# Reading an Interface: Mutations in a Minibinder

The target is the light-independent protochlorophyllide reductase subunit B-like C-terminal domain-containing protein from Pseudomonadota; the sequence shown may be one domain of it.

Target sequence: MPEKQLETAGAEAGDTATLDAPTDAPTWTPDAEQELKKIPFFVRGKVKRNTERFAQARGDREITVETLYDAKAHYSA

Starting design, a 74-residue minibinder: MKEEEKKKKMTKEDIKEKFEFAIGLLEPEDFEEFKDNLEEQIEEYFKQYGLDEEAREFYREFIEKFEQKRRRKR

Here is the predicted structure of the unmutated complex.
């Protein structure tokens, strides 16, 4: 089993969010903000940023509770 | 049925559930940014709810899940 070294060239084709920085951050609905507040405070900022990046990659302008769960499924896949 | 049983009290199960949700949204490099203080942050978070003894068990579970996520990403 000596081929374990060839996996380095996999999905490293650069940045996944090449379209750019968040020029226009999506808006969180009140329900989505309530879901975010259930997250422990010391990781809440990073969860928020990752969800916003996911939404922007899809072209969403609004983050709903569905968006939050979709992002979680994306990062957990 | 649901008669406002605990207006704002969170149990250890509630906290674990919310945290597992959060872990699903985090990437391995996110953990590297704050892992030096992670144990203290978890202890302080659980201490707010009087669950500071449970914090060590949770930290151990958290590290295990993080290691699994890191291995998949490799």

The structures and every effect on binding described here come from a structure prediction model's scoring of the interface, not from measurement.

## Trial 1: E3N and G24N

What happens to the starting design when E3N, in the loop before helix 1, is combined with G24N, in helix 1?

Result: The calculation is neutral on this pair, so the starting design remains the best design so far. Position 3 has no steady contact with the target before or after. G24 uses its backbone to hydrogen-bond target S76. N24 also hydrogen-bonds S76, and its side chain rests against K72 and S76. Asparagine is polar and suits these polar neighbors, but the added contact probably brings little beyond what the glycine backbone already supplies.

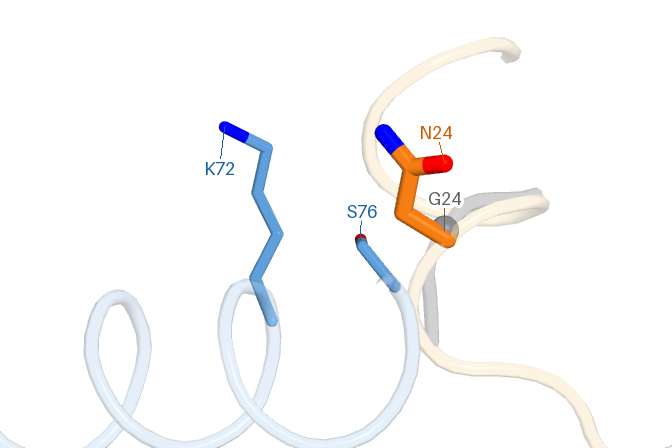
Close-up of G24N with target residues K72 and S76; the old side chain is gray, the new one orange and the target's residues blue. In every panel, a dashed line is a polar contact in that particular model; a bond that most other predictions lack is treated as absent in the text.

## Trial 2: F19L and L26K

Can the starting design take F19L, in helix 1, together with L26K, in the loop that follows that helix?

Result: This pair is strongly disfavored by the calculation, and the best design so far is unchanged. In that design, F19 lies against target P40 and F42, while L26 covers V43 and K46. With both mutations the model no longer settles on a reliable placement, so no new contacts can be read. One likely problem is charge: K26 would bring a second positive group close to target K46. The trial does not separate the two mutations.

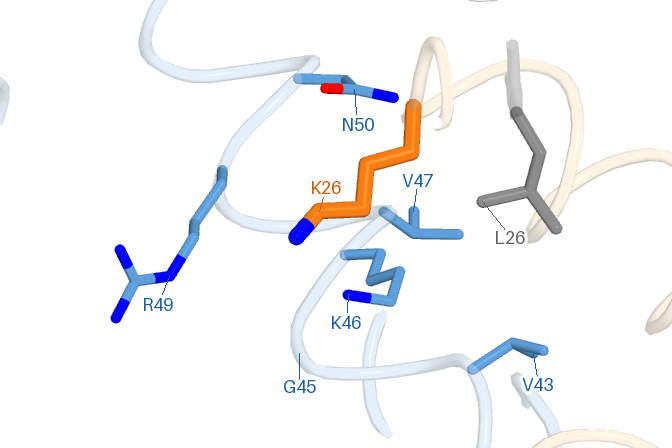
Close-up of L26K, laid onto the earlier design's pose, with target residues V43, G45, K46, V47, R49 and N50.

## Trial 3: G24N and E44R

Does G24N behave differently when its partner is E44R, a charge reversal in helix 3?

Result: Neither favored nor disfavored, the pair leaves the best design so far as it was. N24 again lies against target K72 and S76, in place of the glycine's backbone hydrogen bond to S76. Position 44 has no steady contact with the target as glutamate or as arginine. That probably explains why reversing its charge matters so little here.

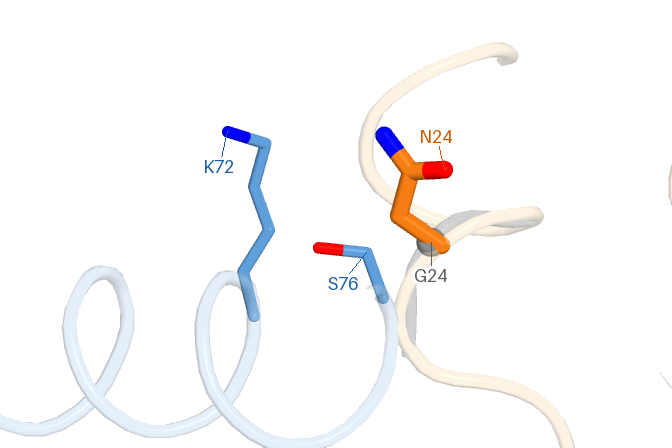
Close-up of G24N, made alongside E44R, with target residues K72 and S76.

## Trial 4: E44R and F46A

What if E44R is paired instead with F46A, two positions further along helix 3?

Result: The calculation favors this pair, and both mutations are carried forward. The direct contacts say little about why. R44 only grazes target F41, and position 46 has no steady contact as phenylalanine or as alanine. Elsewhere, the binder's unmutated E27 gains a salt bridge with target R53, a natural match of opposite charges that may contribute. E44R made no clear difference in trial 3, but F46A is never tested apart from it, so the credit stays with the pair.

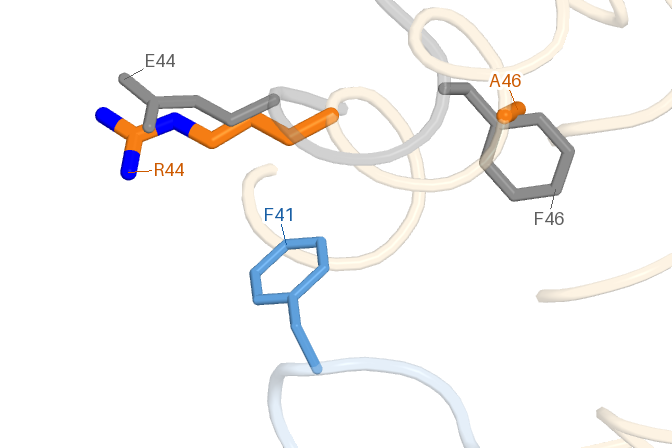
Close-up of E44R and F46A with target residue F41.

## Trial 5: F19L and F34I

F19L returns, now with F34I in helix 2. How does the best design so far respond to losing two aromatic rings?

Result: Favored by the calculation, this pair also joins the best design so far. F19 rests against target P40, and L19 reaches both P40 and F42. F34 touches F42, V43 and K46, whereas I34 keeps only K46. The binder's K18 gains contact with P40. The gains around P40 and F42 may outweigh the loss at position 34, since leucine is still greasy enough for those neighbors. F19L now sits in a favored pair, which makes L26K the likelier source of trouble in trial 2.

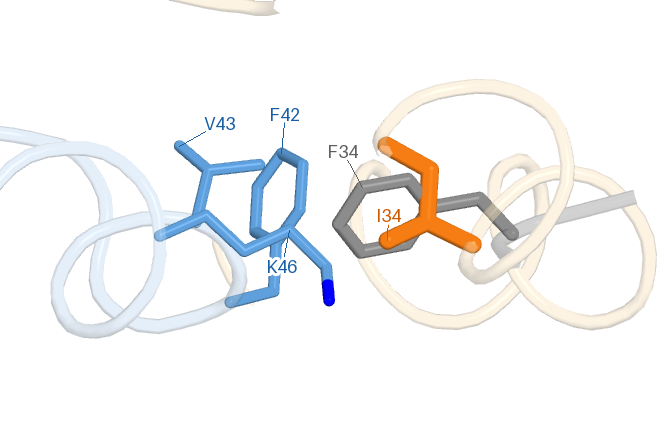
Close-up of F34I with target residues F42, V43 and K46.

## Trial 6: E27L and Q41G

Would the loop after helix 1 do better with a greasy residue, E27L, while helix 3 takes Q41G?

Result: This combination is disfavored, and neither mutation is kept. Position 27 lies against target Y75 either way. Q41 rests on F42, but G41 makes only slight contact with F41 and F42. Nearby, K18 loses P40 and comes close to the like-charged K38, L19 loses F42, and Y45 loses F41. In partial exchange, I34 gains V43 and Y45 hydrogen-bonds the backbone of K38. Glycine has no side chain with which to cover F42, a plausible part of the cost, though E27L is not cleared.

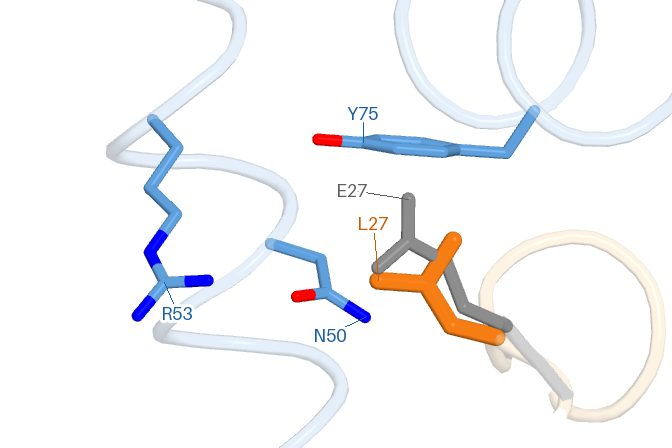
Close-up of E27L with target residues N50, R53 and Y75.

## Trial 7: L19F and Q41S

Does restoring the original ring with L19F help when helix 3 also carries Q41S?

Result: The calculation disfavors the pair, so L19 and Q41 stay. The contacts do not explain this. Leucine and phenylalanine at position 19 both lie against target P40 and F42, and glutamine and serine at position 41 both touch F42. The binder's F62 even gains contact with F42. Serine is shorter than glutamine and may cover less of that ring, but the trial cannot say which mutation matters.

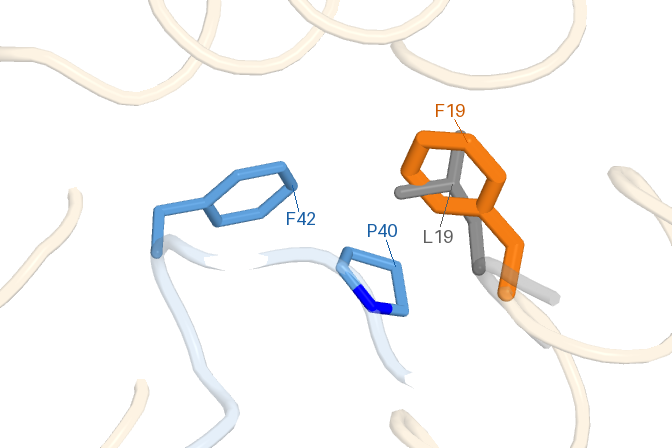
Close-up of L19F with target residues P40 and F42.

## Trial 8: D30I and K69R

What follows from replacing an acid in helix 2 with a greasy side chain, D30I, while K69R keeps the positive charge in helix 4?

Result: Disfavored; the best design so far does not change. D30 touches target K46, forms a salt bridge with R49 and hydrogen-bonds N50. I30 keeps only the contact with K46. R69, like K69, hydrogen-bonds the backbone of Y75. Isoleucine can supply neither the charge nor the hydrogen bond, so D30I is the likelier cost. Other contacts move too: K18 loses P40 but gains a salt bridge with target E35, L19 loses F42, E33 loses K46, and Y45 gains a hydrogen bond to the backbone of K38.

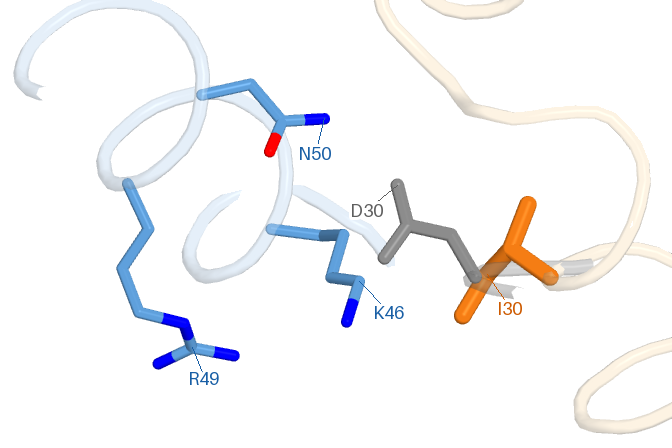
Close-up of D30I with target residues K46, R49 and N50.

## Trial 9: K18E and A22N

Can helix 1 accept a charge reversal, K18E, and a larger polar residue, A22N?

Result: The calculation strongly disfavors this pair, and it is dropped. K18 lies along target K38 and P40, while A22 lightly touches I39, P40, V43 and V47. The double mutant has no trustworthy modelled placement. Simple charge would suggest that E18 suits K38, so attraction there is evidently not enough. A22N may be the greater burden, because it puts a bulkier polar group among mostly greasy neighbors, but the two are not separated.

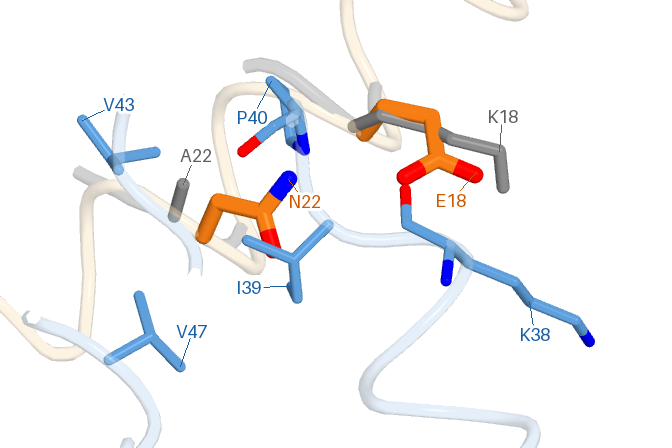
Close-up of K18E and A22N, laid onto the earlier design's pose, with target residues K38, I39, P40, V43 and V47.

## Trial 10: I42A and Q48T

How much side chain does helix 3 need, if I42A and Q48T both trim it?

Result: Strongly disfavored, this pair is not carried forward. I42 rests against target F42, which A42 only skims. Q48 lightly touches F41, and T48 has no steady contact. Further away, K18 loses P40 and sits near the like-charged K38, K69 loses its hydrogen bond to the backbone of Y75, and F62 gains V43. Alanine offers much less greasy surface to F42 than isoleucine does, which probably accounts for part of the loss.

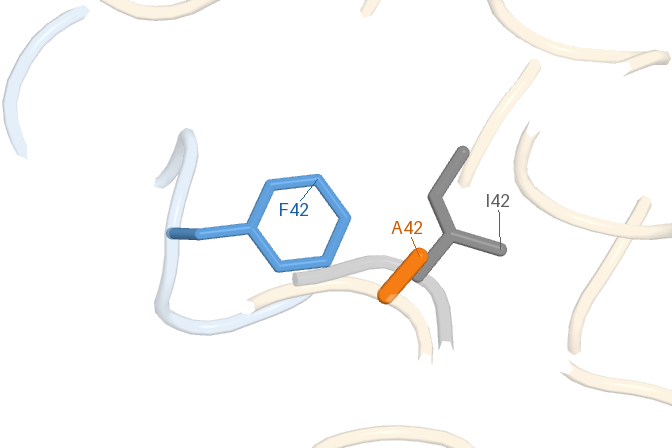
Close-up of I42A with target residue F42.

## Trial 11: G24N and L25S

With G24N back again, can the neighboring helix 1 position change to a small polar residue, L25S?

Result: The pair is disfavored by the calculation, leaving the best design so far in place. L25 covers target V47, A71, K72 and Y75, and its backbone hydrogen-bonds N50. S25 keeps the backbone bond but touches only V47. N24 contacts K72 and S76 and retains a backbone hydrogen bond with S76. Elsewhere, I34 gains V43 while L19 loses F42. G24N was neutral in two earlier pairs, so the likelier cost is L25S, whose short polar side chain leaves greasy surface uncovered.

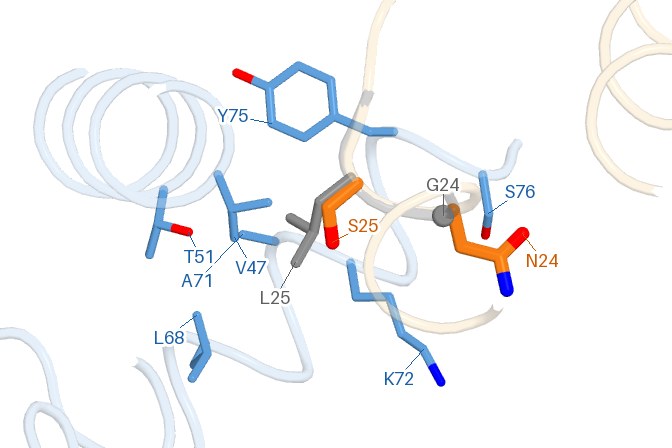
Close-up of G24N and L25S with target residues V47, T51, L68, A71, K72, Y75 and S76.

## Trial 12: L19V and F21S

What if two helix 1 contact residues both shrink, through L19V and F21S?

Result: The calculation strongly disfavors the change, and L19 and F21 remain. L19 lies against target P40 and F42. F21 fills a site formed by I39, L68, Y69 and K72. The mutant yields no dependable placement, so its contacts are unknown. Serine is far smaller than phenylalanine and polar as well, a likely handicap in that site, although L19V may also contribute.

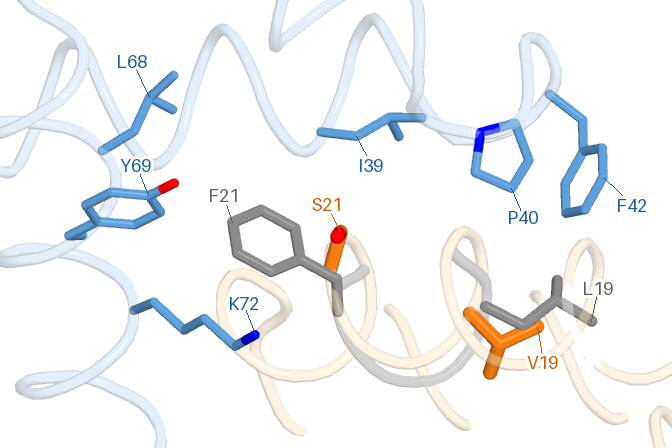
Close-up of L19V and F21S with target residues I39, P40, F42, L68, Y69 and K72.

## Trial 13: F21E and L25W

Could a tryptophan at L25W make up for a charged residue at F21E?

Result: No; the pair is strongly disfavored and goes no further. The whole binder shifts on the target. W25 now touches I39, V47, L68, Y69 and K72, taking over much of the surface F21 held, while E21 reaches only P40. A22 gains P40, F42 and V43. The shift costs L19 its contact with P40, the backbone hydrogen bonds from positions 24 and 25 to S76 and N50, and D30's salt bridge with R49. A charged glutamate is probably a poor substitute for a greasy ring at position 21.

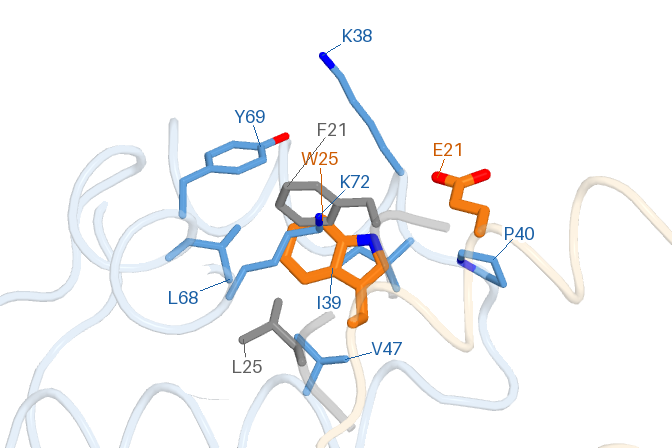
Close-up of F21E and L25W with target residues K38, I39, P40, V47, L68, Y69 and K72.

## Trial 14: K18D and Y45L

Does a shorter acid, K18D, fit helix 1 when Y45L removes a ring from helix 3?

Result: Strongly disfavored by the calculation, the pair is set aside. D18 still touches target K38 but loses P40. Y45 spans P40, F41 and F42, and L45 keeps only the two phenylalanines. A22 gains I39 and I34 gains V43, while D30 loses its salt bridge with R49. Leucine lacks tyrosine's aromatic ring, which may matter beside F41 and F42, but K18D could share the blame.

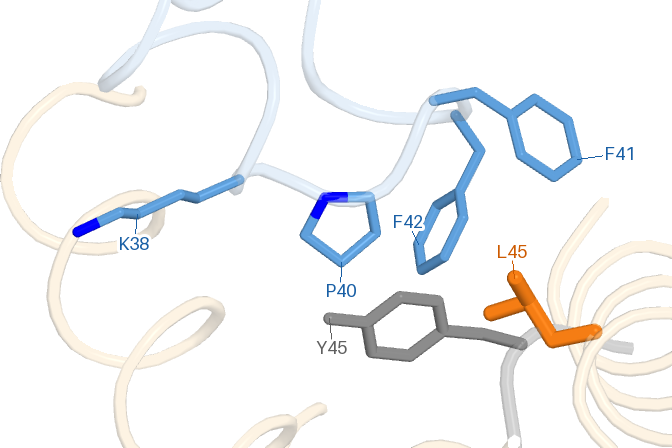
Close-up of Y45L with target residues K38, P40, F41 and F42.

## Trial 15: K18R and E27T

What if position 18 keeps its positive charge, through K18R, while E27T makes the loop residue smaller and neutral?

Result: Favored by the calculation, both mutations enter the best design so far. The contacts give no clear reason. R18 touches target K38 but not P40, and T27 lies against Y75 just as E27 does. I34 gains contact with V43, which may help a little, since both side chains are greasy. The two mutations are never tested apart.

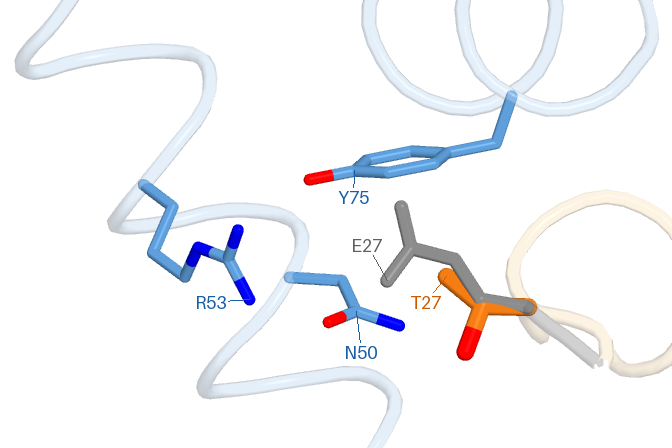
Close-up of E27T with target residues N50, R53 and Y75.

## Trial 16: A22G and G24N

Can helix 1 carry a glycine at A22G if G24N replaces the one nearby?

Result: The calculation disfavors this pair, and neither mutation is kept. A22 rests against target I39, while G22 makes only faint contact with I39, V43 and V47. N24 touches K72 and keeps the backbone hydrogen bond to S76. F62 gains F42, but I34 loses V43. Because G24N was neutral in trials 1 and 3, suspicion falls on A22G, which removes the small greasy methyl group facing I39.

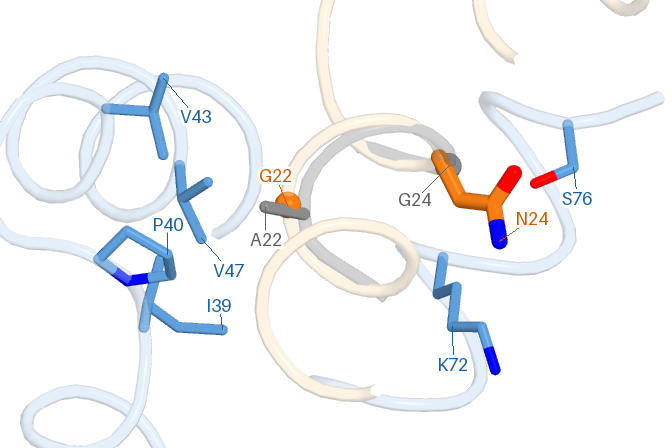
Close-up of A22G and G24N with target residues I39, P40, V43, V47, K72 and S76.

## The final design

The best design overall is the one reached in trial 15. It carries K18R, F19L, E27T, F34I, E44R and F46A, and the calculation strongly favors it over the starting design.

Final design: MKEEEKKKKMTKEDIKERLEFAIGLLTPEDFEEIKDNLEEQIERYAKQYGLDEEAREFYREFIEKFEQKRRRKR

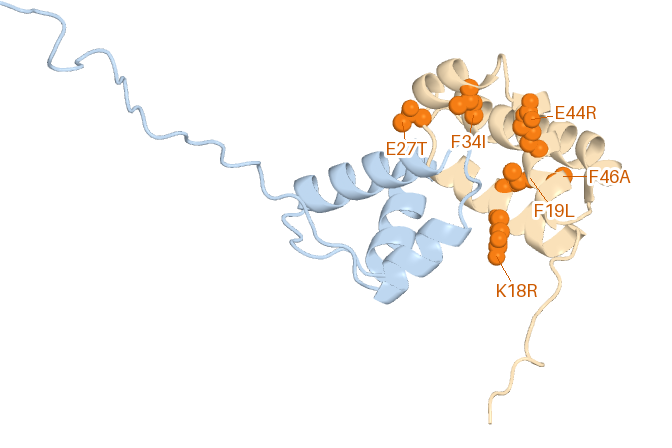
The whole final complex, with the target in pale blue, the binder in pale orange and the side chains that differ from the start as orange spheres.

## What this target wants from a binder

The predictions favor a greasy face on helix 1. F21 fills the site around target I39, L68, Y69 and K72, and both polar replacements sit in strongly disfavored pairs. L25 covers V47, A71 and K72; serine gives up most of that surface, and tryptophan comes with a shifted pose. Leucine suits position 19, beside P40 and F42. Position 22 seems to want alanine: asparagine and glycine both appear in disfavored pairs. G24 can become asparagine without clear gain or loss.

Helix 3 needs to cover F41 and F42. The predictions favor keeping I42, Y45 and Q41, since every replacement tried there belongs to a disfavored pair. L38 also meets F42 but is never mutated.

Charge matters around the target's basic residues. D30 pairs with R49 and hydrogen-bonds N50, and E33 pairs with K46, though E33 is untested. A lysine at position 26, near K46, looks unwise. Position 18 breaks the simple rule: it faces K38, yet arginine is in a favored pair and both acids are in strongly disfavored ones.

Most mutations were tested in pairs, so these lessons are leanings rather than proofs. The safest reading is to keep the greasy contacts on helices 1 and 3, keep the acid at position 30, and avoid small or polar replacements where the target is greasy.